A binder for this site on the GemA protein from Bacteroidota faces a mixed chemical problem. Aromatic and aliphatic side chains lie among arginines and lysines, spread over helices and loops, so anything that covers the greasy patches must also live beside positive charge.

The target sequence: MNEEQLKQKRQRYHQLLIALGWERYKEVIVSSRFNVKSTIDLTEQQMDELIEDAKHHLYRQNRPVSADAKQLRTWRNRCLLVLAQRDIKATPKDWSAVNNELAKKQYQWIMSPAELEKGHINQKGLYAFTTVDDLKKLFNQLSAIRDNELIRAKREQEMAFKN

The starting design, a helical minibinder of 70 residues: DDEEDDFMFFAEYLLAQLEQSKDPAERRFLYRQLMRALDALDPEPTPPDRAMVSALRAAVERAFRRRRRR

A model of the two together, with the target as the first chain:
């Protein structure tokens, strides 16, 4: 019936996982989605779903990205990490904590007067910083604030430790 | 949208940082942030996103418990 097709689909899924770098996680993926330990226990339809999932993620992973866009992404990620160290965090659907922090006056010197006049920092937050140089300045200021907050927190902890 | 894609790239960035870090306190912080980020993705997983989140969870656990003998 479809035993040869299923074998070919399992092999194709395996190759897609290798391309993603997820081969070693195959059992976790399969058990999480279909509550079985192995692809050998899956129907043809379930194998098709896994293959389409993997193709979707491979397409996302391989989208062409300019070198400039990669640098912007890298520096945004560095800023997000420092913000997270300050307990200012985003979720996929809620960036308001980050946006509210970055709207503060202390970050405005980083942006040109023309960009400040547009008012985008209140709405675009991190994405209002459109050059790598601006993101580097933001990263440095966020890092300095984080370091000062850590020093203050250590002082308070030492005083609280005395009861 | 672009913010959701960037949040996934941020999670991948944190995983790369965890894989490189040798400081136990930094590694625990990165682990907690990664698990929080992945939990935030779970309330809305479509079937494709669920597979990706599961793969990332497994990668985080492996990276956090990597062998020190190597």
């Amino acid at each position: 019936m479809n035993e040869e097709q299923l074998k070919q689909k399992r092999q194709r899924y395996h190759q897609l996982l290798i391309a993603l770098g997820w081969e070693r996680y195959k059992e976790v993926i399969v058990s999480s989605r279909f509550n079985v330990k192995s692809t050998i226990d899956l129907t043809e339809q379930q194998m098709d779903e896994l293959i389409e999932d993997a193709k979707h993620h491979l397409y996302r992973q391989n989208r062409p990205v300019s070198a400039d866009a990669k640098q912007l992404r890298t520096w945004r990620n560095r800023c997000l990490l420092v913000l997270a160290q300050r307990d200012i965090k985003a979720t996929p659907k809620d960036w308001s904590a980050v946006n509210n922090e970055l709207a503060k006056k202390q970050y405005q010197w980083i942006m040109s007067p023309a960009e400040l006049e547009k008012g985008h920092i209140n709405q675009k937050g991190l994405y209002a910083f459109t050059t790598v140089d601006d993101l580097k300045k933001l990263f440095n200021q966020l890092s300095a604030i984080r370091d000062n907050e850590l020093i203050r927190a250590k002082r308070e902890q030492e005083m609280a430790f005395k009861n | 949208d672009d913010e959701e894609d960037d949040f996934m790239f941020f999670a991948e960035y944190l995983l790369a940082q965890l894989e490189q870090s040798k400081d136990p306190a930094e590694r625990r912080f990165l682990y907690r942030q990664l698990m929080r980020a992945l939990d935030a993705l779970d309330p809305e997983p479509t079937p494709p996103d669920r597979a990706m989140v599961s793969a990332l969870r497994a990668a985080v656990e492996r990276a956090f418990r990597r062998r020190r003998r190597r």

No binding was measured here; every structure and outcome comes from computational prediction. Each variant carries substitutions in the binder and is compared with the parent, the best design so far.

## Variant 1: D5N/L14F/A40S

What is the net effect of D5N/L14F/A40S on binding?

Result: A large predicted loss. In the parent, binder D5 forms a salt bridge with target R63, L14 grazes target L81, and A40 rests on target T91. The variant cannot be placed reliably on the target, so the lost charge, added bulk and new hydroxyl all remain suspects. The starting design stays the parent.

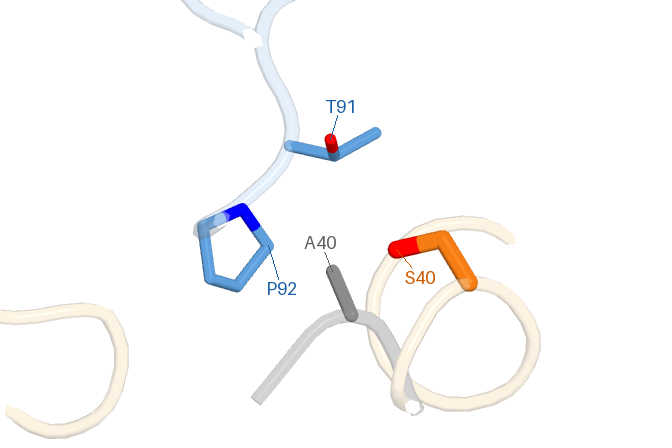
A40S beside target T91 and P92, with the old side chain in grey, the new one in orange and target residues in blue. Here and below, any dashes link polar atoms that lie close in one sampled model; a bond that most other predictions lack is treated as absent in the text.

## Variant 2: P48E/R50T/A55Y

With P48E/R50T/A55Y, would the binder hold the target more firmly?

Result: No, about as firmly as before in the prediction, so the parent stays. The binder shifts, and position 48 trades target H56 and H57 for a salt bridge with target R33, at the price of nearing the acidic D53. Binder Y55 lies against target R24, Y25 and V28, whereas alanine touched W22 and I29. Position 50 makes no lasting contact either way. Gains and losses may simply cancel.

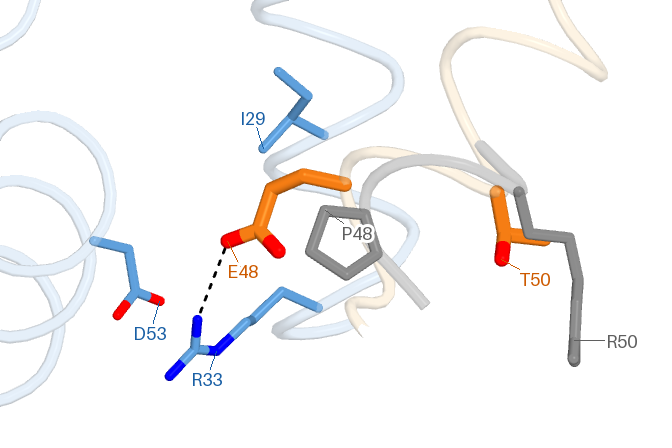
P48E and R50T with target I29, R33 and D53, the old binder laid onto the new pose.

## Variant 3: E3R/F7H/Q33N

Would E3R/F7H/Q33N compromise the binder's hold?

Result: Yes, the predicted hold weakens. Binder F7 covers the target loop at A90, T91 and P92; the smaller, more polar histidine loses A90. Binder R3 gains hydrogen bonds to the target backbone at Q123 and K124, and N33 bonds to target K89. These polar additions may be poor compensation for lost packing.

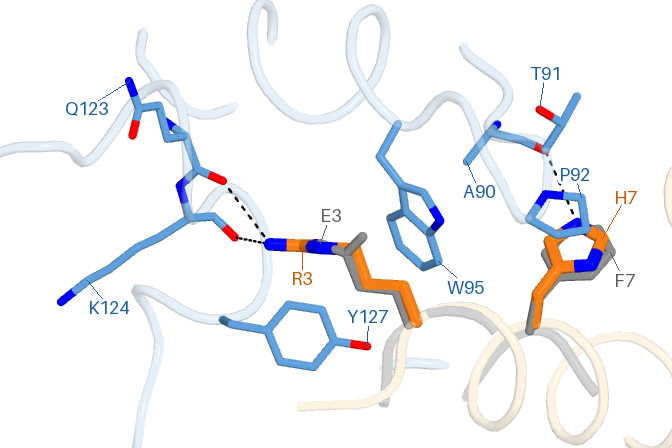
E3R and F7H among target A90, T91, P92, W95, Q123, K124 and Y127.

## Variant 4: F29Y/L41E/A55R/A58T

Is complex formation favoured or disfavoured by F29Y/L41E/A55R/A58T?

Result: Strongly disfavoured, by prediction. All the replaced side chains are nonpolar and touch the target: F29 at its A84 and Q85, L41 at its P92, A55 at its W22 and I29, and A58 at its Y25 and V28. Making them polar or charged plausibly spoils that packing, though no trustworthy arrangement emerges to show how.

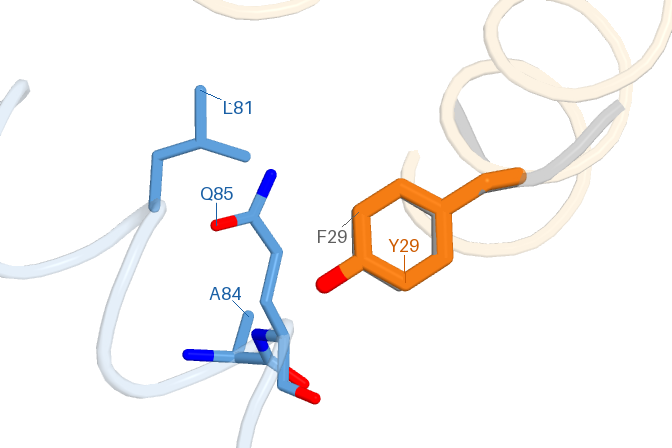
F29Y near target L81, A84 and Q85, with the variant laid onto the parent's pose.

## Variant 5: F7H/E12F/L14M

What does F7H/E12F/L14M do to binding overall?

Result: A large computed loss. Binder E12 has no regular partner in the parent and L14 only brushes target L81. That points to removal of F7 from the target's A90 to P92 loop, but the variant's placement is too uncertain to clear the other substitutions.

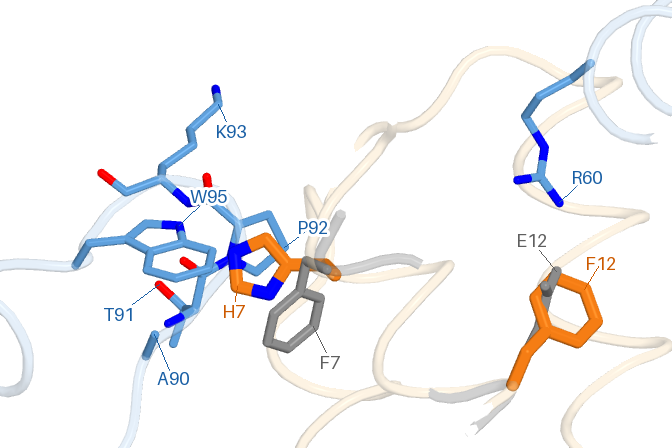
F7H and E12F overlaid on the parent's pose, with target R60, A90 to K93 and W95.

## Variant 6: L30F/P47A/A55G

Would a binder carrying L30F/P47A/A55G grip more firmly?

Result: No, it is predicted to grip far less firmly, with no dependable binding position. Binder L30 and P47 hardly reach the target in the parent, while A55 sits against target W22 and I29. Glycine removes that methyl group and tends to loosen helices, so both packing and helix 3 may suffer.

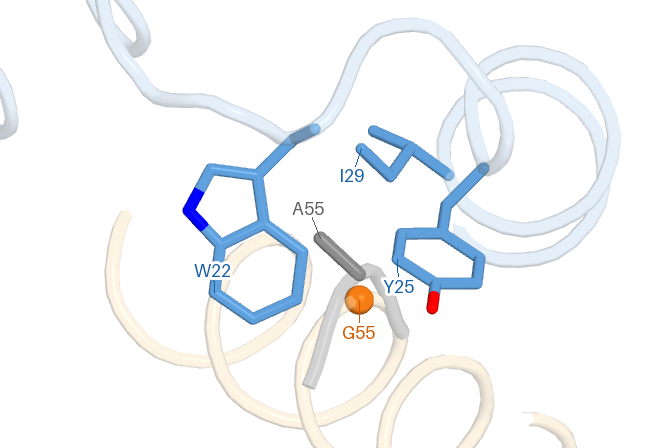
A55G beside target W22, Y25 and I29.

## Variant 7: E4K/F7W/E44D/D49Y

Is E4K/F7W/E44D/D49Y likely to undermine the hold?

Result: Yes, the modelled hold is weaker. Binder W7 keeps the loop contacts and reaches target W95, but binder E3 loses its own contact there. K4 leaves target P92, the shorter D44 gives up the salt bridge to target K93, and Y49 finds no steady partner. The larger ring apparently cannot offset the losses around it.

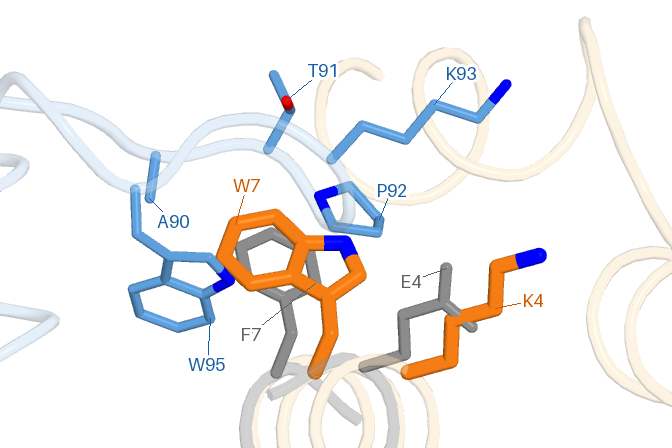
F7W and E4K with target A90 to K93 and W95.

## Variant 8: D6W/A40Y/P47I/A51Y

Does D6W/A40Y/P47I/A51Y favour or disfavour the complex?

Result: The prediction disfavours it heavily and settles on no convincing complex. Binder D6 had hydrogen-bonded to target Y127 and A40 had touched target T91, with P47 and A51 at the margins. Large aromatics in place of small side chains may crowd the interface.

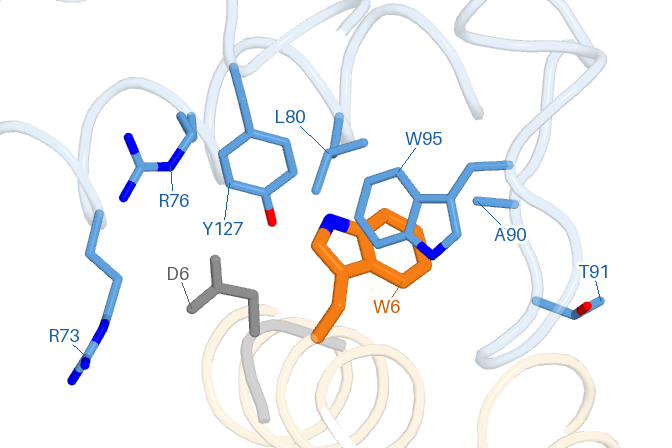
D6W superimposed on the parent's pose, near target R73, R76, W95 and Y127.

## Variant 9: D5E/F9N/Y13F

On balance, how does D5E/F9N/Y13F change binding?

Result: A predicted gain, and this variant becomes the parent. Binder E5 keeps the salt bridge to target R63, N9 still meets target R73, and F13 covers target N77, R78 and L81 as tyrosine did. Binder D6 also picks up target W95. Such similar contacts do not explain the gain, although they suggest that the ring at 9 and the hydroxyl at 13 are dispensable.

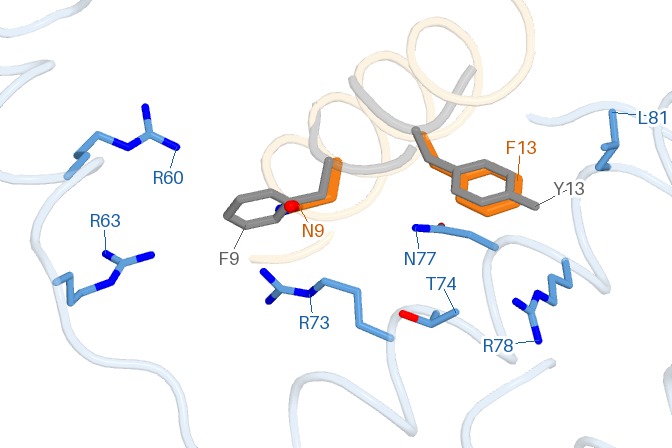
Y13F and F9N with target R73, N77, R78 and L81.

## Variant 10: E3I/F7M/A59S

Would E3I/F7M/A59S give a firmer hold?

Result: No, a much weaker one is predicted. Binder M7 touches target T91, P92 and W95, as F7 does in the parent; I3 adds target P92, and S59 hydrogen-bonds to target Y25. Elsewhere, binder D6 loses target W95 and R62 stops leaning on target R24. These changes hardly account for so large a drop, though flexible methionine may fit the loop less well than a flat ring.

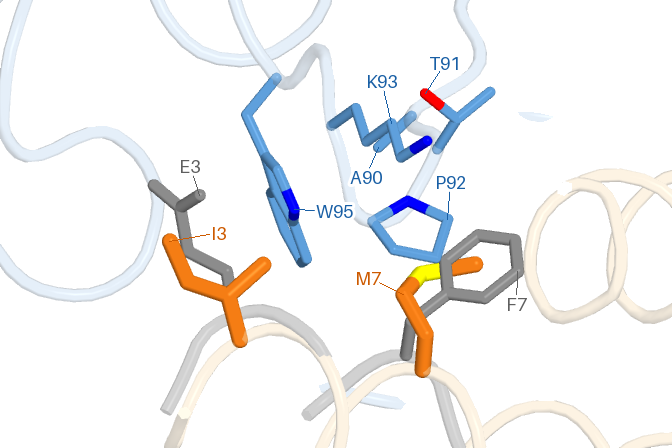
F7M and E3I beside target A90 to K93 and W95.

## Variant 11: F13L/A40G/M52L/A55N

Would F13L/A40G/M52L/A55N put the hold at risk?

Result: Yes, severely, according to a prediction that cannot seat the binder with confidence. Every helix has a packing residue altered: F13 faces target N77, R78 and L81, A40 faces target P92, and M52 and A55 share target W22. Disturbing them together may leave too little fitted surface.

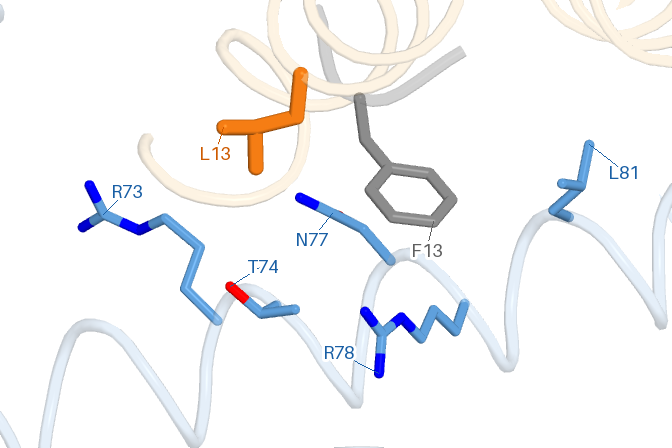
F13L with target R73, T74, N77, R78 and L81.

## Variant 12: F7Y/L14I/A55E/R62Q

Is complex formation helped or hindered by F7Y/L14I/A55E/R62Q?

Result: Greatly hindered, as modelled. Binder Y7 adds a hydrogen bond to the backbone of target A90, I14 stays peripheral, and Q62 moves from target R24 to V28. Binder E55 leaves target W22 and pairs with R33, close to the target's D53, while binder P48 and S54 lose their hydrogen bonds. A charge at 55 may unseat helix 3 despite the new salt bridge.

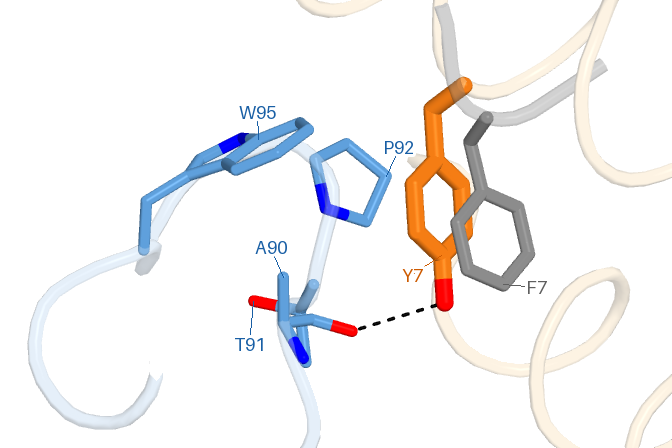
F7Y against target A90, T91, P92 and W95.

## Variant 13: E4D/F10L/Q33N

What is the net effect of E4D/F10L/Q33N?

Result: A large loss in predicted binding. Binder E4 and Q33 only skim the target in the parent, whereas F10 lies on target N77, L80 and L81. Leucine may be too small to fill that patch, an inference that lacks a reliable variant structure to support it.

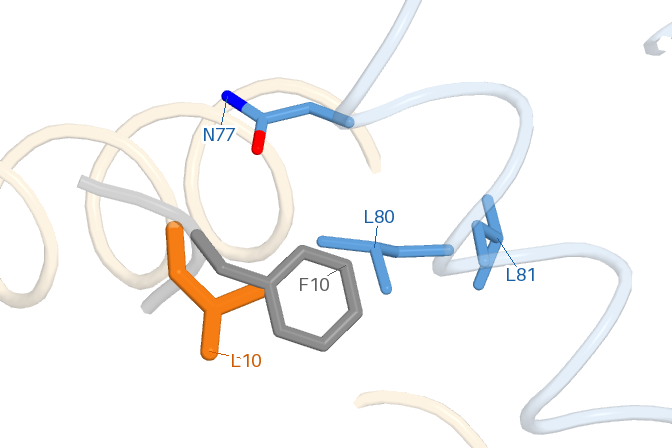
F10L near target N77, L80 and L81, with the variant placed on the parent's pose.

## Variant 14: R36F/A59Q/R62E

With R36F/A59Q/R62E, would the binder hold on more tightly?

Result: Yes, it is predicted to, and it becomes the parent. Binder R36 had sat beside target K89, and R62 beside target R24, positive against positive. Now F36 lies against target K89 and T91, while E62 forms a salt bridge with target R24 and a hydrogen bond with Y25. Binder Q59 keeps alanine's contact with that tyrosine, and E5 gains a salt bridge to target R60. Relief of repulsion is a likely reason, though no substitution is tested alone.

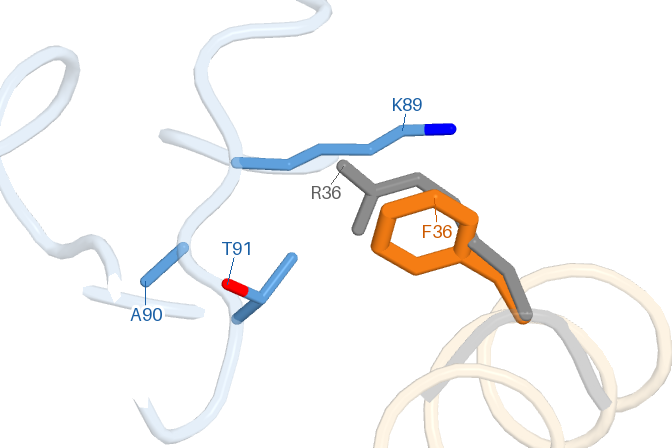
R36F beside target K89, A90 and T91.

## Variant 15: F7L/F13N/A40V/M52Q

Is F7L/F13N/A40V/M52Q likely to loosen the grip?

Result: Yes, the computed grip is far weaker, and no credible docking emerges. The binder loses the F7 ring from the target's P92 loop and the F13 ring from target L81. Position 52 turns polar where it met target W22, and position 40 grows beside target T91. Lost hydrophobic packing is a plausible cause.

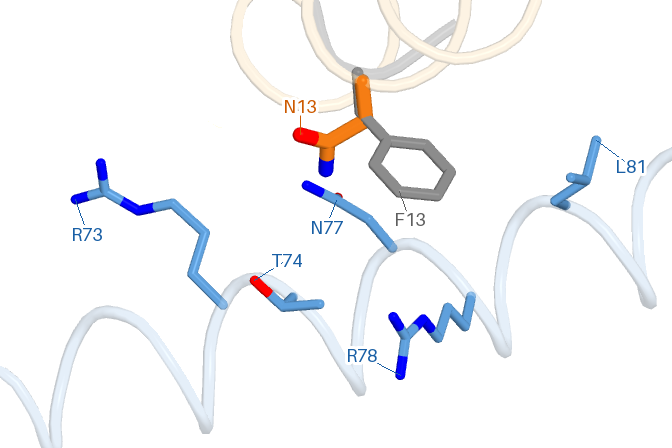
F13N overlaid on the parent's pose, with target R73, T74, N77, R78 and L81.

## Variant 16: F10Y/F36R/D49Y

Is the complex favoured or disfavoured by F10Y/F36R/D49Y?

Result: Disfavoured in the prediction. Binder Y10 keeps target N77, L80 and L81, and Y49 reaches target W22, but R36 again puts positive charge beside target K89. The binder shifts and its E5 loses the salt bridge to target R60. Renewed repulsion, a hydroxyl among leucines, or both could be responsible.

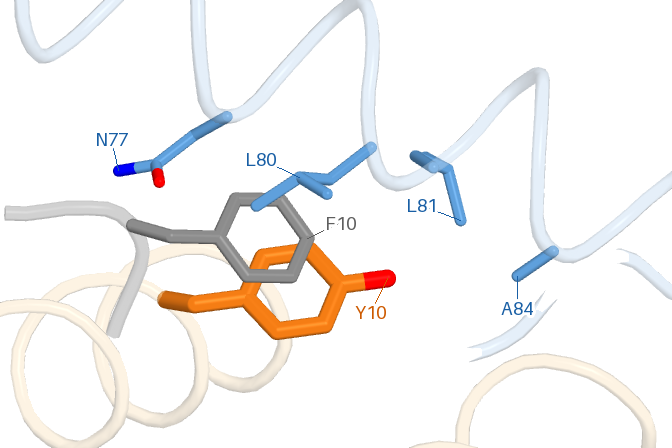
F10Y with target N77, L80, L81 and A84.

## Variant 17: D6A/F29Y/A51V/A58D

Where does D6A/F29Y/A51V/A58D leave binding overall?

Result: At a predicted net loss. Binder A6 cannot keep aspartate's hydrogen bond to target Y127, and D58 largely withdraws from target Y25. Binder Y29 bonds to the backbone of target Q85 but gives up A84. These losses seem to outweigh the new packing of binder V51 on target W22 and I29.

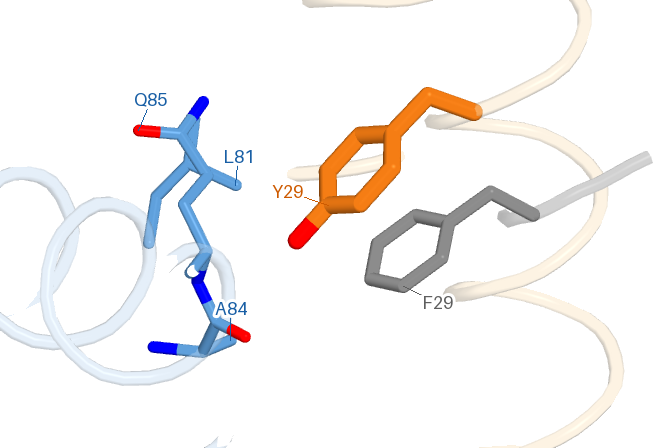
F29Y beside target L81, A84 and Q85.

## Variant 18: E4T/A37T/A51E/S54A

Would E4T/A37T/A51E/S54A make the hold firmer?

Result: Yes, the modelled hold is firmer, and the substitutions are kept. Where alanine scarcely reached the target, binder E51 lies along target I29, forms a salt bridge with R33 and hydrogen-bonds to H57. This plausibly outweighs its closeness to target D53 and the loss of binder S54's hydrogen bond to target S32. Binder T4 and T37 have no persistent contacts, though indirect effects remain possible.

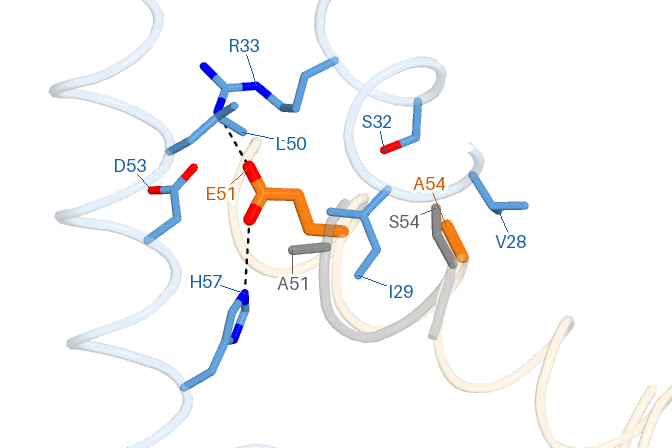
A51E and S54A among target I29, S32, R33, D53 and H57.

## What the target wants

Variant 18 is the best design overall and also carries the substitutions of variants 9 and 14. It is predicted to bind far better than the starting design, with a confidently modelled interface.

Its sequence: DDETEDFMNFAEFLLAQLEQSKDPAERRFLYRQLMFTLDALDPEPTPPDREMVAALRAQVEEAFRRRRRR

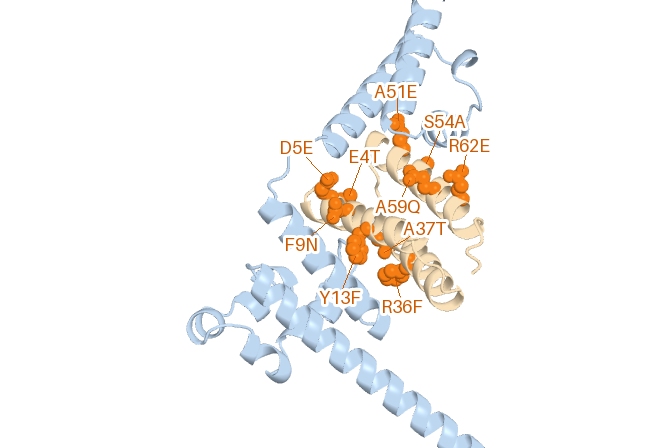
The final complex, with the target in pale blue, the binder in pale orange and side chains that differ from the start as orange spheres.

The predictions favour a core of binder phenylalanines: F7 on the target's A90 to P92 loop and W95, F10 and F13 around target N77 and L81, F29 by target A84 and Q85, and F36 on target K89 and T91. On helix 3, they favour nonpolar M52 and a small A55 against target W22, with A58 on target Y25.

Around that packing, they favour acids facing the target's arginines: binder E5 with target R60 and R63, E51 with target R33, and E62 with target R24. Binder D6 supplies a hydrogen bond to target Y127.

Because substitutions always come in groups, the cautions are provisional. The predictions argue against replacing binder F7 or F10, removing the ring at 13, exchanging A40, putting charge at 55 or 58, or setting arginine opposite target K89 or R24. New polar contacts appear most useful when the nonpolar packing survives alongside them.